Substitutions in a minibinder against ADP-ribosylation factor 1

A tyrosine projecting from a helix was the landmark of this site on ADP-ribosylation factor 1, a small GTPase from Brassica rapa subsp. pekinensis. The binder was a helical protein of 93 residues. All structures and changes in binding were predicted by computer, and none was measured at the bench.

Target sequence: GILFTRMFSSVFGNKEARILVLGLDNAGKTTILYRLQMGEVVSTIPTIGFNVETVQYNNIKFQVWDLGGQTSIRPYWRCYFPNTQAVIYVVDSSDTDRIGVAKEEFHAILEEEELKGAVVLIFANKQDLPGALDDAAVTEALELHKIKSRQWAIFKTCAVKGEGLFEGLDWLSNTLKSGSG

Starting binder: PSPSERFLALIRRLINDHRNLSQAEMHSIKQQTVALVPQISSDTLREGRRLIEEFIERVINEPDPEERARAYNVADHLFKILLYIARELARRQ

In silico complex, binder last:
């Protein structure tokens, strides 16, 4: 709660900012969004043919939806790309059957023109489950070495326990603060 | 049953019966639950939150990793209900 407020309080000043939280269904995105909630958080959920969850804190919107759905709704995603400062990509580290799909969706999102300036934070989530790939294995599986011309980092998390989230968000806030000058 | 009784019963169904529910069934129950949120008293919303948080604590402390993994199948649905409860309580202030 208060620690997250302190992390981001000076990053953007009064400027409006957006952070996207993306990943396949059941990756733990909603759990992370709930853990980010800070008391008086109020959101509006627009209905544009897919479900978007929003948590707004001060001047920052965290907006969340599932990847891997029908291609007909993907044009509506572009409504959320302007002014996006970061993409948090959440991966279920224990769901090795779908890690290839997670890779494809990840790189497709990074190809979007309006997102090319965004910093990327990867959460290798569900580390406490059997068979979970560690951060090095997720790095290999998602081919993160192919990321060019932007800052990125990966952190191991267990969102249900709240573990690893502070470390990742701390990196993100410091990276955004340095970038915004 | 009243909207409040339905709301709590749906939450208890997810908590107690998730092992016997498909993802489609869990999704449907979650959608019905969040649809009731605007109609529920703040006291009942707080009770629903308490029930979910108690279950999540049990999941965190579950020593059997296969049981923990099984509970994770319902956890994201429950966190979505928590998110809607939190948003509605904040809106009412």
């Amino acid at each position: 709660g208060i620690l997250f407020t302190r992390m981001f309080s000076s990053v953007f000043g009064n400027k409006e900012a957006r952070i996207l939280v993306l990943g396949l269904d059941n990756a733990g995105k909603t759990t992370i969004l709930y853990r980010l909630q800070m008391g008086e958080v109020v959101s509006t959920i627009p209905t544009i043919g897919f479900n978007v969850e929003t948590v707004q804190y001060n001047n920052i919107k965290f907006q969340v939806w599932d990847l891997g759905g029908q291609t007909s709704i993907r044009p509506y995603w572009r409504c959320y790309f302007p002014n996006t400062q970061a993409v948090i990509y959440v991966v279920d580290s224990s769901d090795t059957d779908r890690i290839g799909v997670a890779k494809e969706e990840f790189h497709a999102i990074l190809e979007e023109e309006e997102l090319k300036g965004a910093v990327v934070l990867i959460f290798a989530n569900k580390q406490d489950l059997p068979g979970a790939l560690d951060d090095a294995a997720v790095t290999e599986a998602l081919e993160l070495h192919k990321i060019k011309s932007r800052q990125w980092a990966i952190f191991k998390t267990c969102a249900v326990k709240g573990e690893g989230l502070f470390e990742g968000l701390d990196w993100l806030s410091n990276t955004l603060k340095s970038g915004s000058g | 049953p009243s909207p409040s009784e339905r709301f709590l019963a749906l939450i208890r169904r997810l908590i107690n019966d998730h092992r016997n529910l498909s993802q489609a069934e869990m999704h449907s129950i979650k959608q019905q639950t969040v649809a009731l949120v605007p109609q529920i008293s703040s006291d009942t919303l707080r009770e629903g939150r308490r029930l979910i948080e108690e279950f999540i604590e049990r999941v965190i402390n579950e020593p059997d990793p296969e049981e923990r993994a099984r509970a994770y199948n319902v956890a994201d649905h429950l966190f979505k209900i928590l998110l809607y409860i939190a948003r509605e309580l904040a809106r009412r202030q």

That tyrosine, target Tyr34, shared its helix with Thr30, Thr31 and Arg35. On one side lay strands carrying target Ser43 and Glu53, and on the other, loops carrying Asp128 and Val160. The binder crossed this surface mainly with its fourth helix, helped by its third. Each trial was made on, and compared with, the best design so far, called the template.

Trial 1. Binder glutamate 53 was changed to tryptophan and phenylalanine 79 to methionine. The glutamate, on helix 3, had hydrogen-bonded to target Tyr34, while the phenylalanine, on helix 4, lay against target Thr30, Thr31 and Tyr34. Predicted affinity fell sharply, and the template was kept. The binder could no longer be placed reliably, so neither the new contacts nor the responsible substitution could be identified.

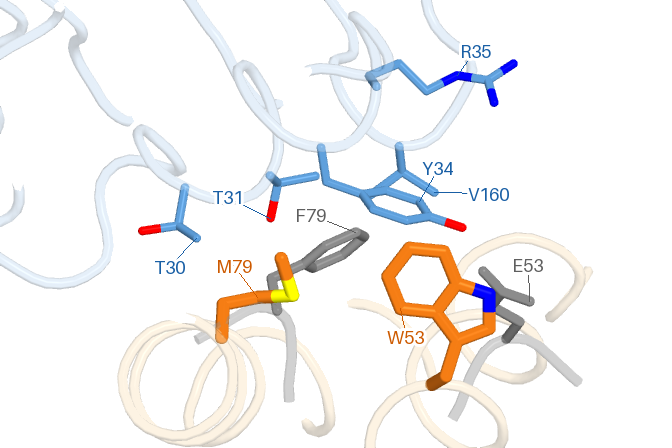
Binder phenylalanine 79 to methionine and glutamate 53 to tryptophan near target Thr30, Thr31 and Tyr34, with old side chains gray, new ones orange and target residues blue. These views use one predicted model apiece and draw its polar contacts as dashes; the text goes by what most predictions agree on, which may be fewer bonds.

Trial 2. On binder helix 4, proline 65 went to phenylalanine and tyrosine 72 to histidine. The proline had touched target Pro130; the tyrosine had rested against target Lys126, Leu129 and Val160 and hydrogen-bonded to Asp128. Predicted affinity was essentially unchanged, and neither substitution was adopted. Both new residues kept those partners, which suggested that a smaller polar ring could do the tyrosine's job.

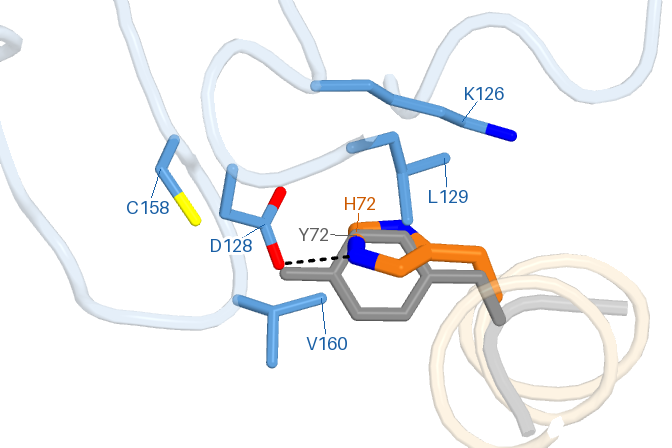
Binder tyrosine 72 to histidine among target Lys126, Asp128, Leu129 and Val160.

Trial 3. Farther along that helix, binder leucine 83 was changed to phenylalanine and arginine 87 to serine. The leucine had touched target Leu33, and the arginine had met target Ser43, Glu53 (by a salt bridge) and the Thr54 backbone. The pair was predicted to strengthen binding and entered the template. Phe83 reached target Thr30, Leu33, Tyr34, Val41 and Val55, while Ser87 hydrogen-bonded to the target Val41 backbone. The ring probably filled a largely hydrophobic pocket more completely, although the serine may also have contributed.

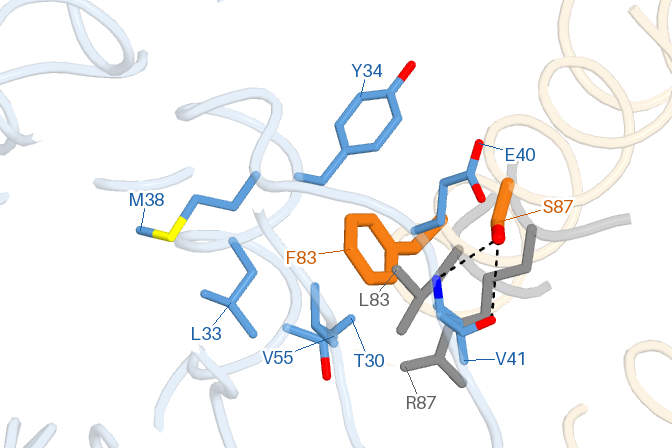
Binder leucine 83 to phenylalanine and arginine 87 to serine, with target Leu33, Tyr34, Glu40, Val41 and Val55.

Trial 4. Binder phenylalanine 79 went to tyrosine and lysine 80 to tryptophan. In this template the phenylalanine touched target Thr31, Tyr34, Arg35 and Val160, and the lysine ran past target Thr30 to a salt bridge with target Glu53. Predicted affinity fell, and both were discarded. Tyr79 lost touch with target Arg35 and Val160. Trp80 hydrogen-bonded to target Thr30 and reached Val41, Val55 and Val64, but had no charge for the bridge. Broader contact evidently did not offset the pair's costs.

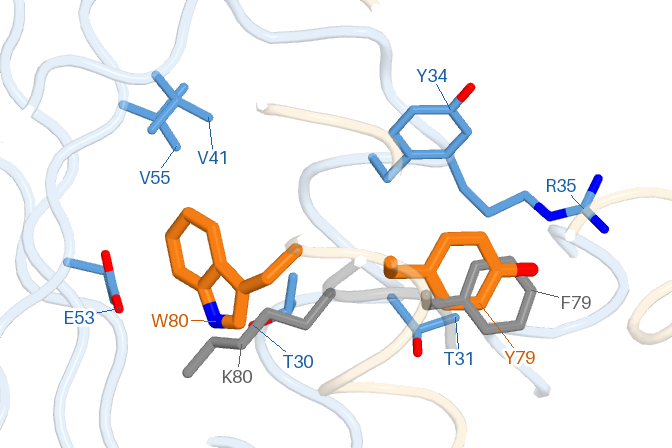
Binder phenylalanine 79 to tyrosine and lysine 80 to tryptophan beside target Thr30, Tyr34, Val41 and Glu53.

Trial 5. The binder substitutions were proline 1 to methionine, isoleucine 15 to valine and phenylalanine 79 to tyrosine. Only the phenylalanine, beside target Tyr34, had made lasting contact. Together they were predicted to weaken binding, so the template stood. Tyr79 kept the old ring's neighbours and added a hydrogen bond to the target Val160 backbone, while binder Glu53 lost its bond to target Tyr34. Suspicion fell on the tyrosine, though effects from the terminus or helix 1 could not be excluded.

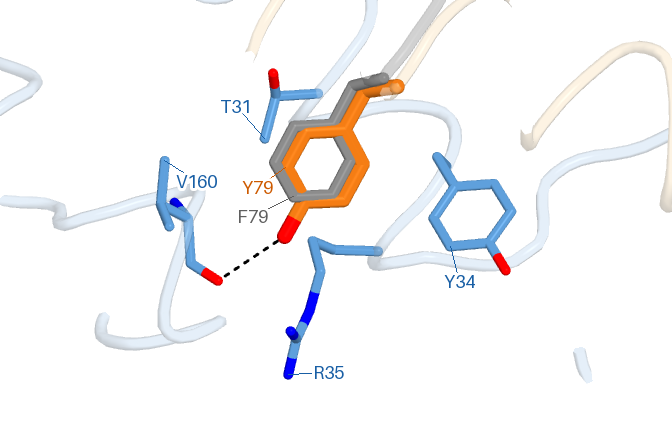
Binder phenylalanine 79 to tyrosine with target Thr31, Tyr34, Arg35 and Val160.

Trial 6. Binder lysine 80, which touched target Thr30 and paired with target Glu53, was changed to methionine. Predicted affinity rose slightly, and this became the template. Met80 lay against the same residues, while binder Lys30 took over the salt bridge to target Glu53. A flexible, uncharged chain may have suited this spot a little better, given that another lysine could satisfy the acid.

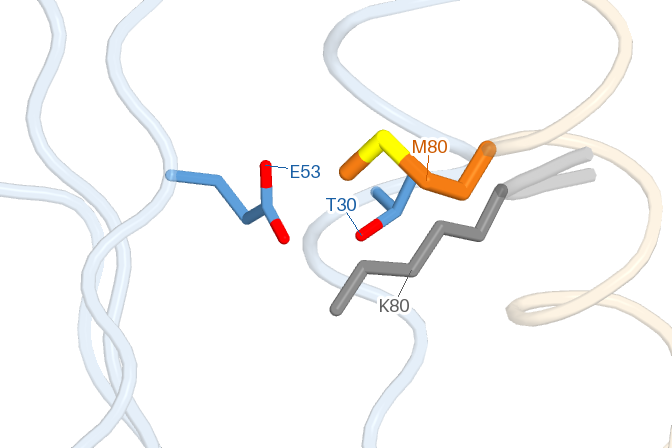
Binder lysine 80 to methionine beside target Thr30 and Glu53.

Trial 7. Binder asparagine 16 went to aspartate, valine 34 to glycine and isoleucine 60 to glutamate. The first two, on helices 1 and 2, had no persistent target contact; the isoleucine, on helix 3, touched target Val160 and Lys161. Predicted affinity rose, and all three were carried forward. Glu60 stayed against Val160 and formed a salt bridge with target Arg35. That charge pair was the likeliest cause, as the other new residues remained off the interface, but it was not tested alone.

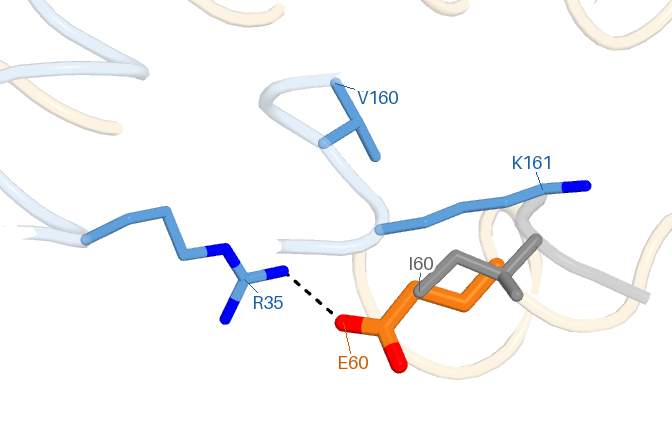
Binder isoleucine 60 to glutamate near target Arg35, Val160 and Lys161.

Trial 8. Binder glutamate 60, the partner of target Arg35 and neighbour of Val160, was changed to tyrosine. This was predicted to weaken binding greatly, and the glutamate stayed. Tyr60 hydrogen-bonded to target Arg35 and the Val160 backbone and also touched Lys161. Neutral hydrogen bonds from a bulky ring were apparently a poor replacement for a negative charge in this basic corner.

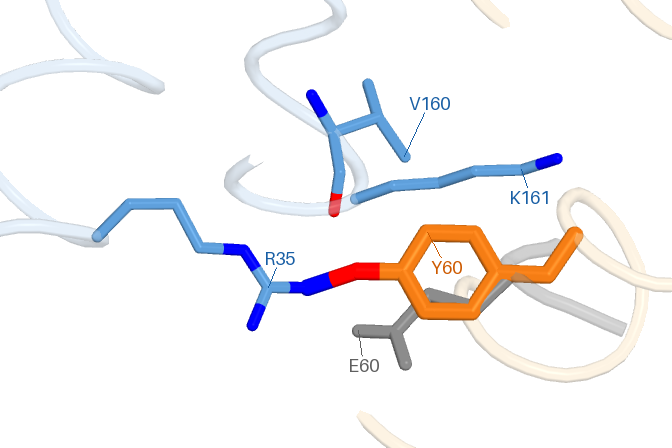
Binder glutamate 60 to tyrosine near target Arg35, Val160 and Lys161.

Trial 9. Binder methionine 80 went to leucine and serine 87 to glutamine. The methionine had touched target Thr30 and Glu53; the serine by now sat against target Ser43 and Thr44, bonded to the latter's backbone. Predicted affinity fell steeply, leaving the template unchanged. Leu80 kept its neighbours and added target Val41, while Gln87 moved to target Glu40 and the Val41 backbone. Either the branched leucine or the longer glutamine could have spoiled the fit along the strands.

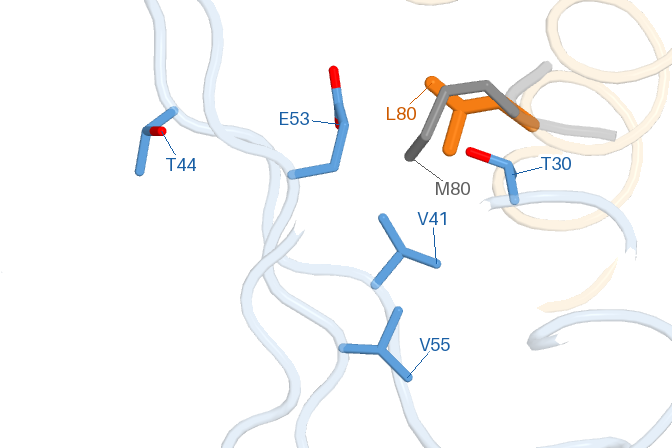
Binder methionine 80 to leucine with target Thr30, Val41 and Glu53.

Trial 10. Binder glutamine 31 was changed to asparagine, glutamate 60 to isoleucine and tyrosine 84 to tryptophan. The glutamine had no regular partner, the glutamate bridged to target Arg35, and the tyrosine, on helix 4, touched target Thr44 and hydrogen-bonded to target Glu53. The set was predicted to weaken binding and was dropped. Ile60 returned to target Val160 and Lys161, and Trp84 turned to target Val41 and Ser43. Losing polar links to both target Arg35 and Glu53 plausibly accounted for the decline.

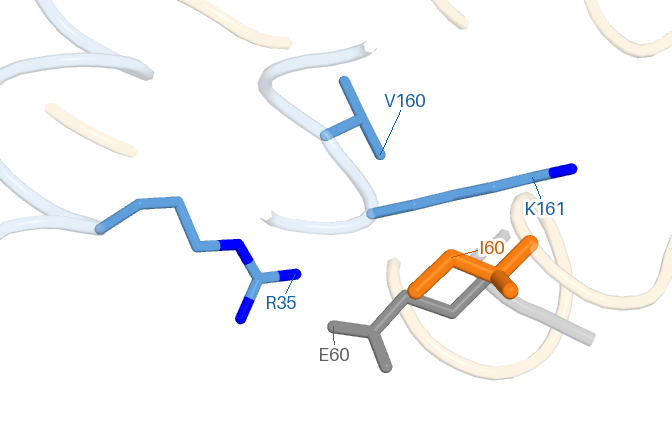
Binder glutamate 60 to isoleucine beside target Arg35, Val160 and Lys161.

Trial 11. Binder aspartate 76, on helix 4, went to leucine. It had hydrogen-bonded to the backbone of target Gly28, Lys29, Thr30 and Thr31, and to the Thr31 side chain. Predicted affinity fell drastically, and the aspartate was retained. No dependable bound arrangement emerged. Backbone amides at the start of a helix form a natural nest for an anion, and leucine presumably left them unsatisfied.

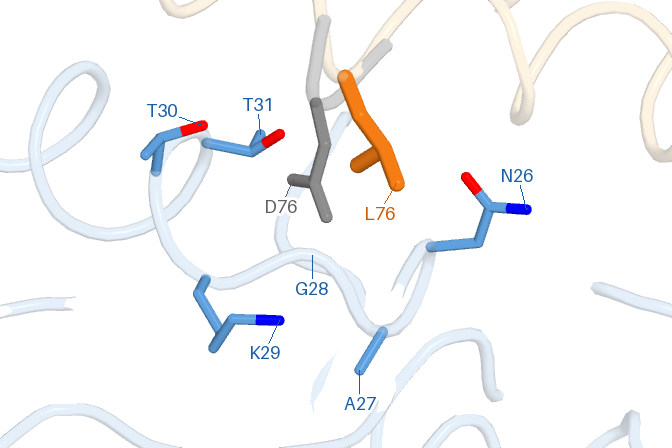
Binder aspartate 76 to leucine at target Gly28, Lys29, Thr30 and Thr31.

Trial 12. The binder took histidine 27 to arginine, methionine 80 to arginine and tyrosine 84 to tryptophan. The histidine, on helix 2, had only grazed target Asn51, whereas the other two both lay against target Glu53. A large fall in predicted affinity ruled the set out. Arg27 found no stable partner, and Trp84 merely brushed target Glu53. Arg80 bonded to target Thr30 and bridged to Glu53, but binder Lys30 lost its own bridge. The new charge pair thus seemed only to replace an existing one, while the tyrosine's hydrogen bond was forfeited.

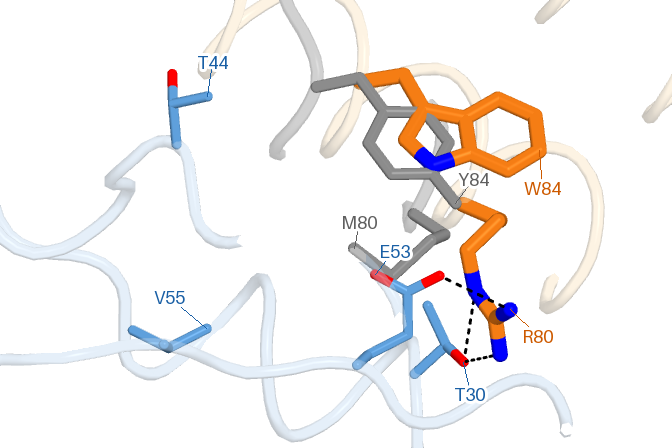
Binder methionine 80 to arginine and tyrosine 84 to tryptophan near target Thr30, Thr44 and Glu53.

Trial 13. Binder glutamine 23, on helix 2 against target Asn26, was changed to histidine. Predicted affinity fell, so the glutamine remained. His23 touched target Asp25 and hydrogen-bonded to Asp66. Meanwhile binder Asn73 traded its hydrogen bond from target Asn26 to Lys126, and binder Asp76 lost its bond to the target Gly28 backbone. The histidine's new partners may have come at the price of disturbing the aspartate.

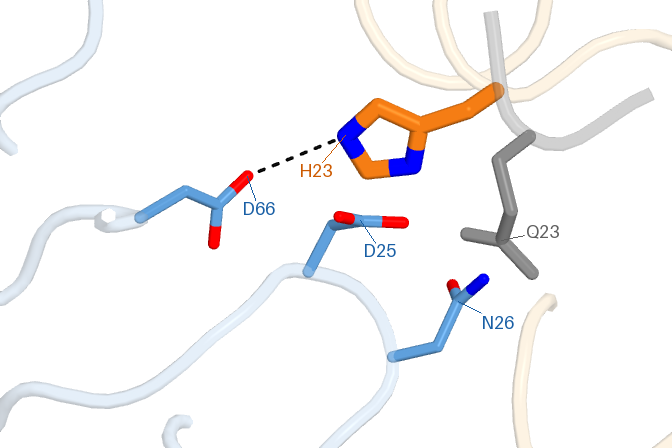
Binder glutamine 23 to histidine with target Asp25, Asn26 and Asp66.

Trial 14. Binder phenylalanine 79 went to tyrosine, this time alone. Its ring had been lying on target Thr30, Thr31, Tyr34 and Arg35. The added hydroxyl was predicted to weaken binding and was not kept. Tyr79 hydrogen-bonded to Arg35 instead of resting on it, and binder Glu60 lost contact with target Val160. As in trials 4 and 5, the position appeared to prefer a wholly nonpolar ring.

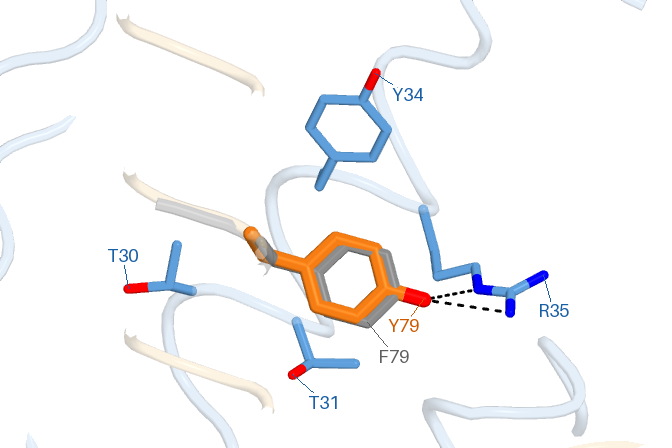
Binder phenylalanine 79 to tyrosine against target Thr30, Thr31, Tyr34 and Arg35.

Trial 15. Binder histidine 27 was changed to serine, alanine 75 to asparagine and methionine 80 to leucine. The histidine had skimmed target Asn51 and the alanine target Thr31 and Val160, while the methionine rested on target Thr30 and Glu53. Predicted affinity fell a long way, and the template held. Ser27 made no lasting contact, and Asn75 and Leu80 kept their predecessors' neighbours. The contacts did not explain so large a loss, although Leu80 had also featured in trial 9.

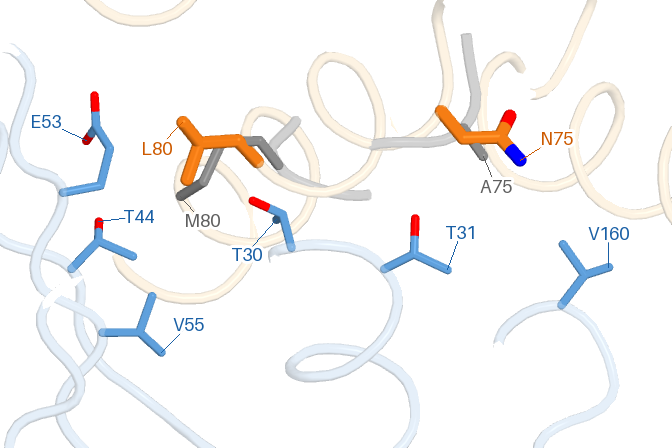
Binder methionine 80 to leucine and alanine 75 to asparagine near target Thr30, Thr31, Glu53 and Val160.

Trial 16. Binder valine 59 went to isoleucine, proline 65 to leucine and phenylalanine 83 to leucine. The valine, on helix 3, had just reached target Val160, the proline touched target Pro130, and the phenylalanine sat among target Thr30, Leu33, Tyr34, Gln37, Val42 and Val55. The combination was predicted to weaken binding and was set aside. Ile59 settled against Val160 and Leu65 kept Pro130, but Leu83 retained only Tyr34 and Val55. An underfilled pocket was the probable cause, consistent with trial 3, though neither trial isolated position 83.

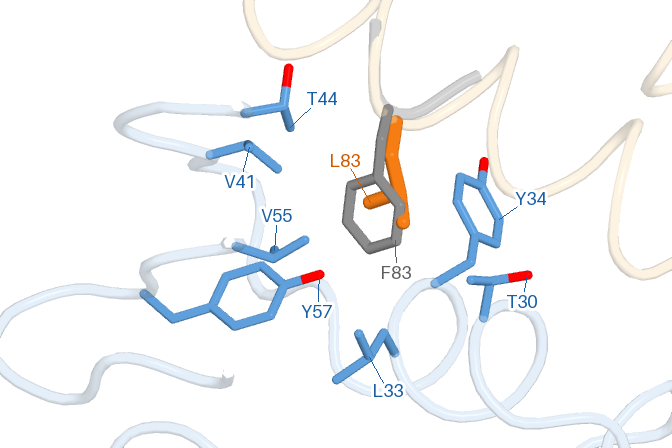
Binder phenylalanine 83 to leucine among target Thr30, Leu33, Tyr34 and Val55.

The best design overall was the template from trial 7, with a predicted affinity far above that of the start. It carried binder Asp16, Gly34, Glu60, Met80, Phe83 and Ser87.

Final binder: PSPSERFLALIRRLIDDHRNLSQAEMHSIKQQTGALVPQISSDTLREGRRLIEEFIERVENEPDPEERARAYNVADHLFMILFYIASELARRQ

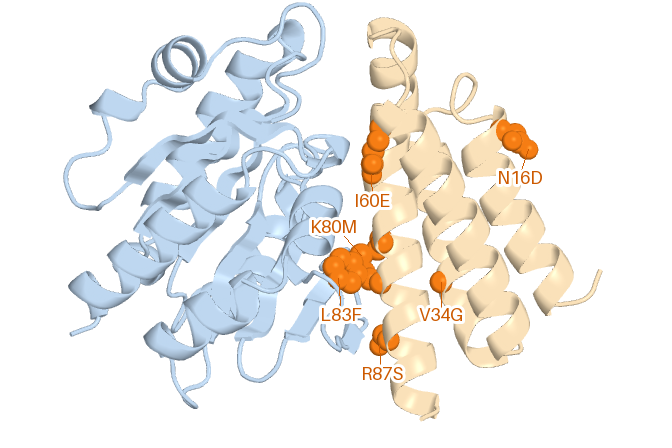
The whole final complex, with the target pale blue, the binder pale orange and side chains that differ from the start as orange spheres.

The predictions favored a binder anchored by helix 4, with aspartate at 76 facing the target backbone from Gly28 to Thr31, and phenylalanines at 79 and 83 beside target Tyr34. On helix 3 they favored glutamate at 60, opposite target Arg35. Methionine had a slight edge over lysine at binder position 80, with binder Lys30 and Tyr84 satisfying target Glu53 and a small serine at 87 lying along the target strand. Binder Arg68 and a polar ring at 72 engaged target Asp128.

The clearest things to avoid in the binder, each tested alone, were leucine at 76, tyrosine at 60 or 79, and histidine at 23. Leucine, arginine or tryptophan at 80, leucine at 83, tryptophan at 84 and glutamine at 87 were disfavored only in combination with other changes. A new hydrogen bond often accompanied a fall in predicted affinity, so matching the target's charge and shape seemed to matter more than adding contacts.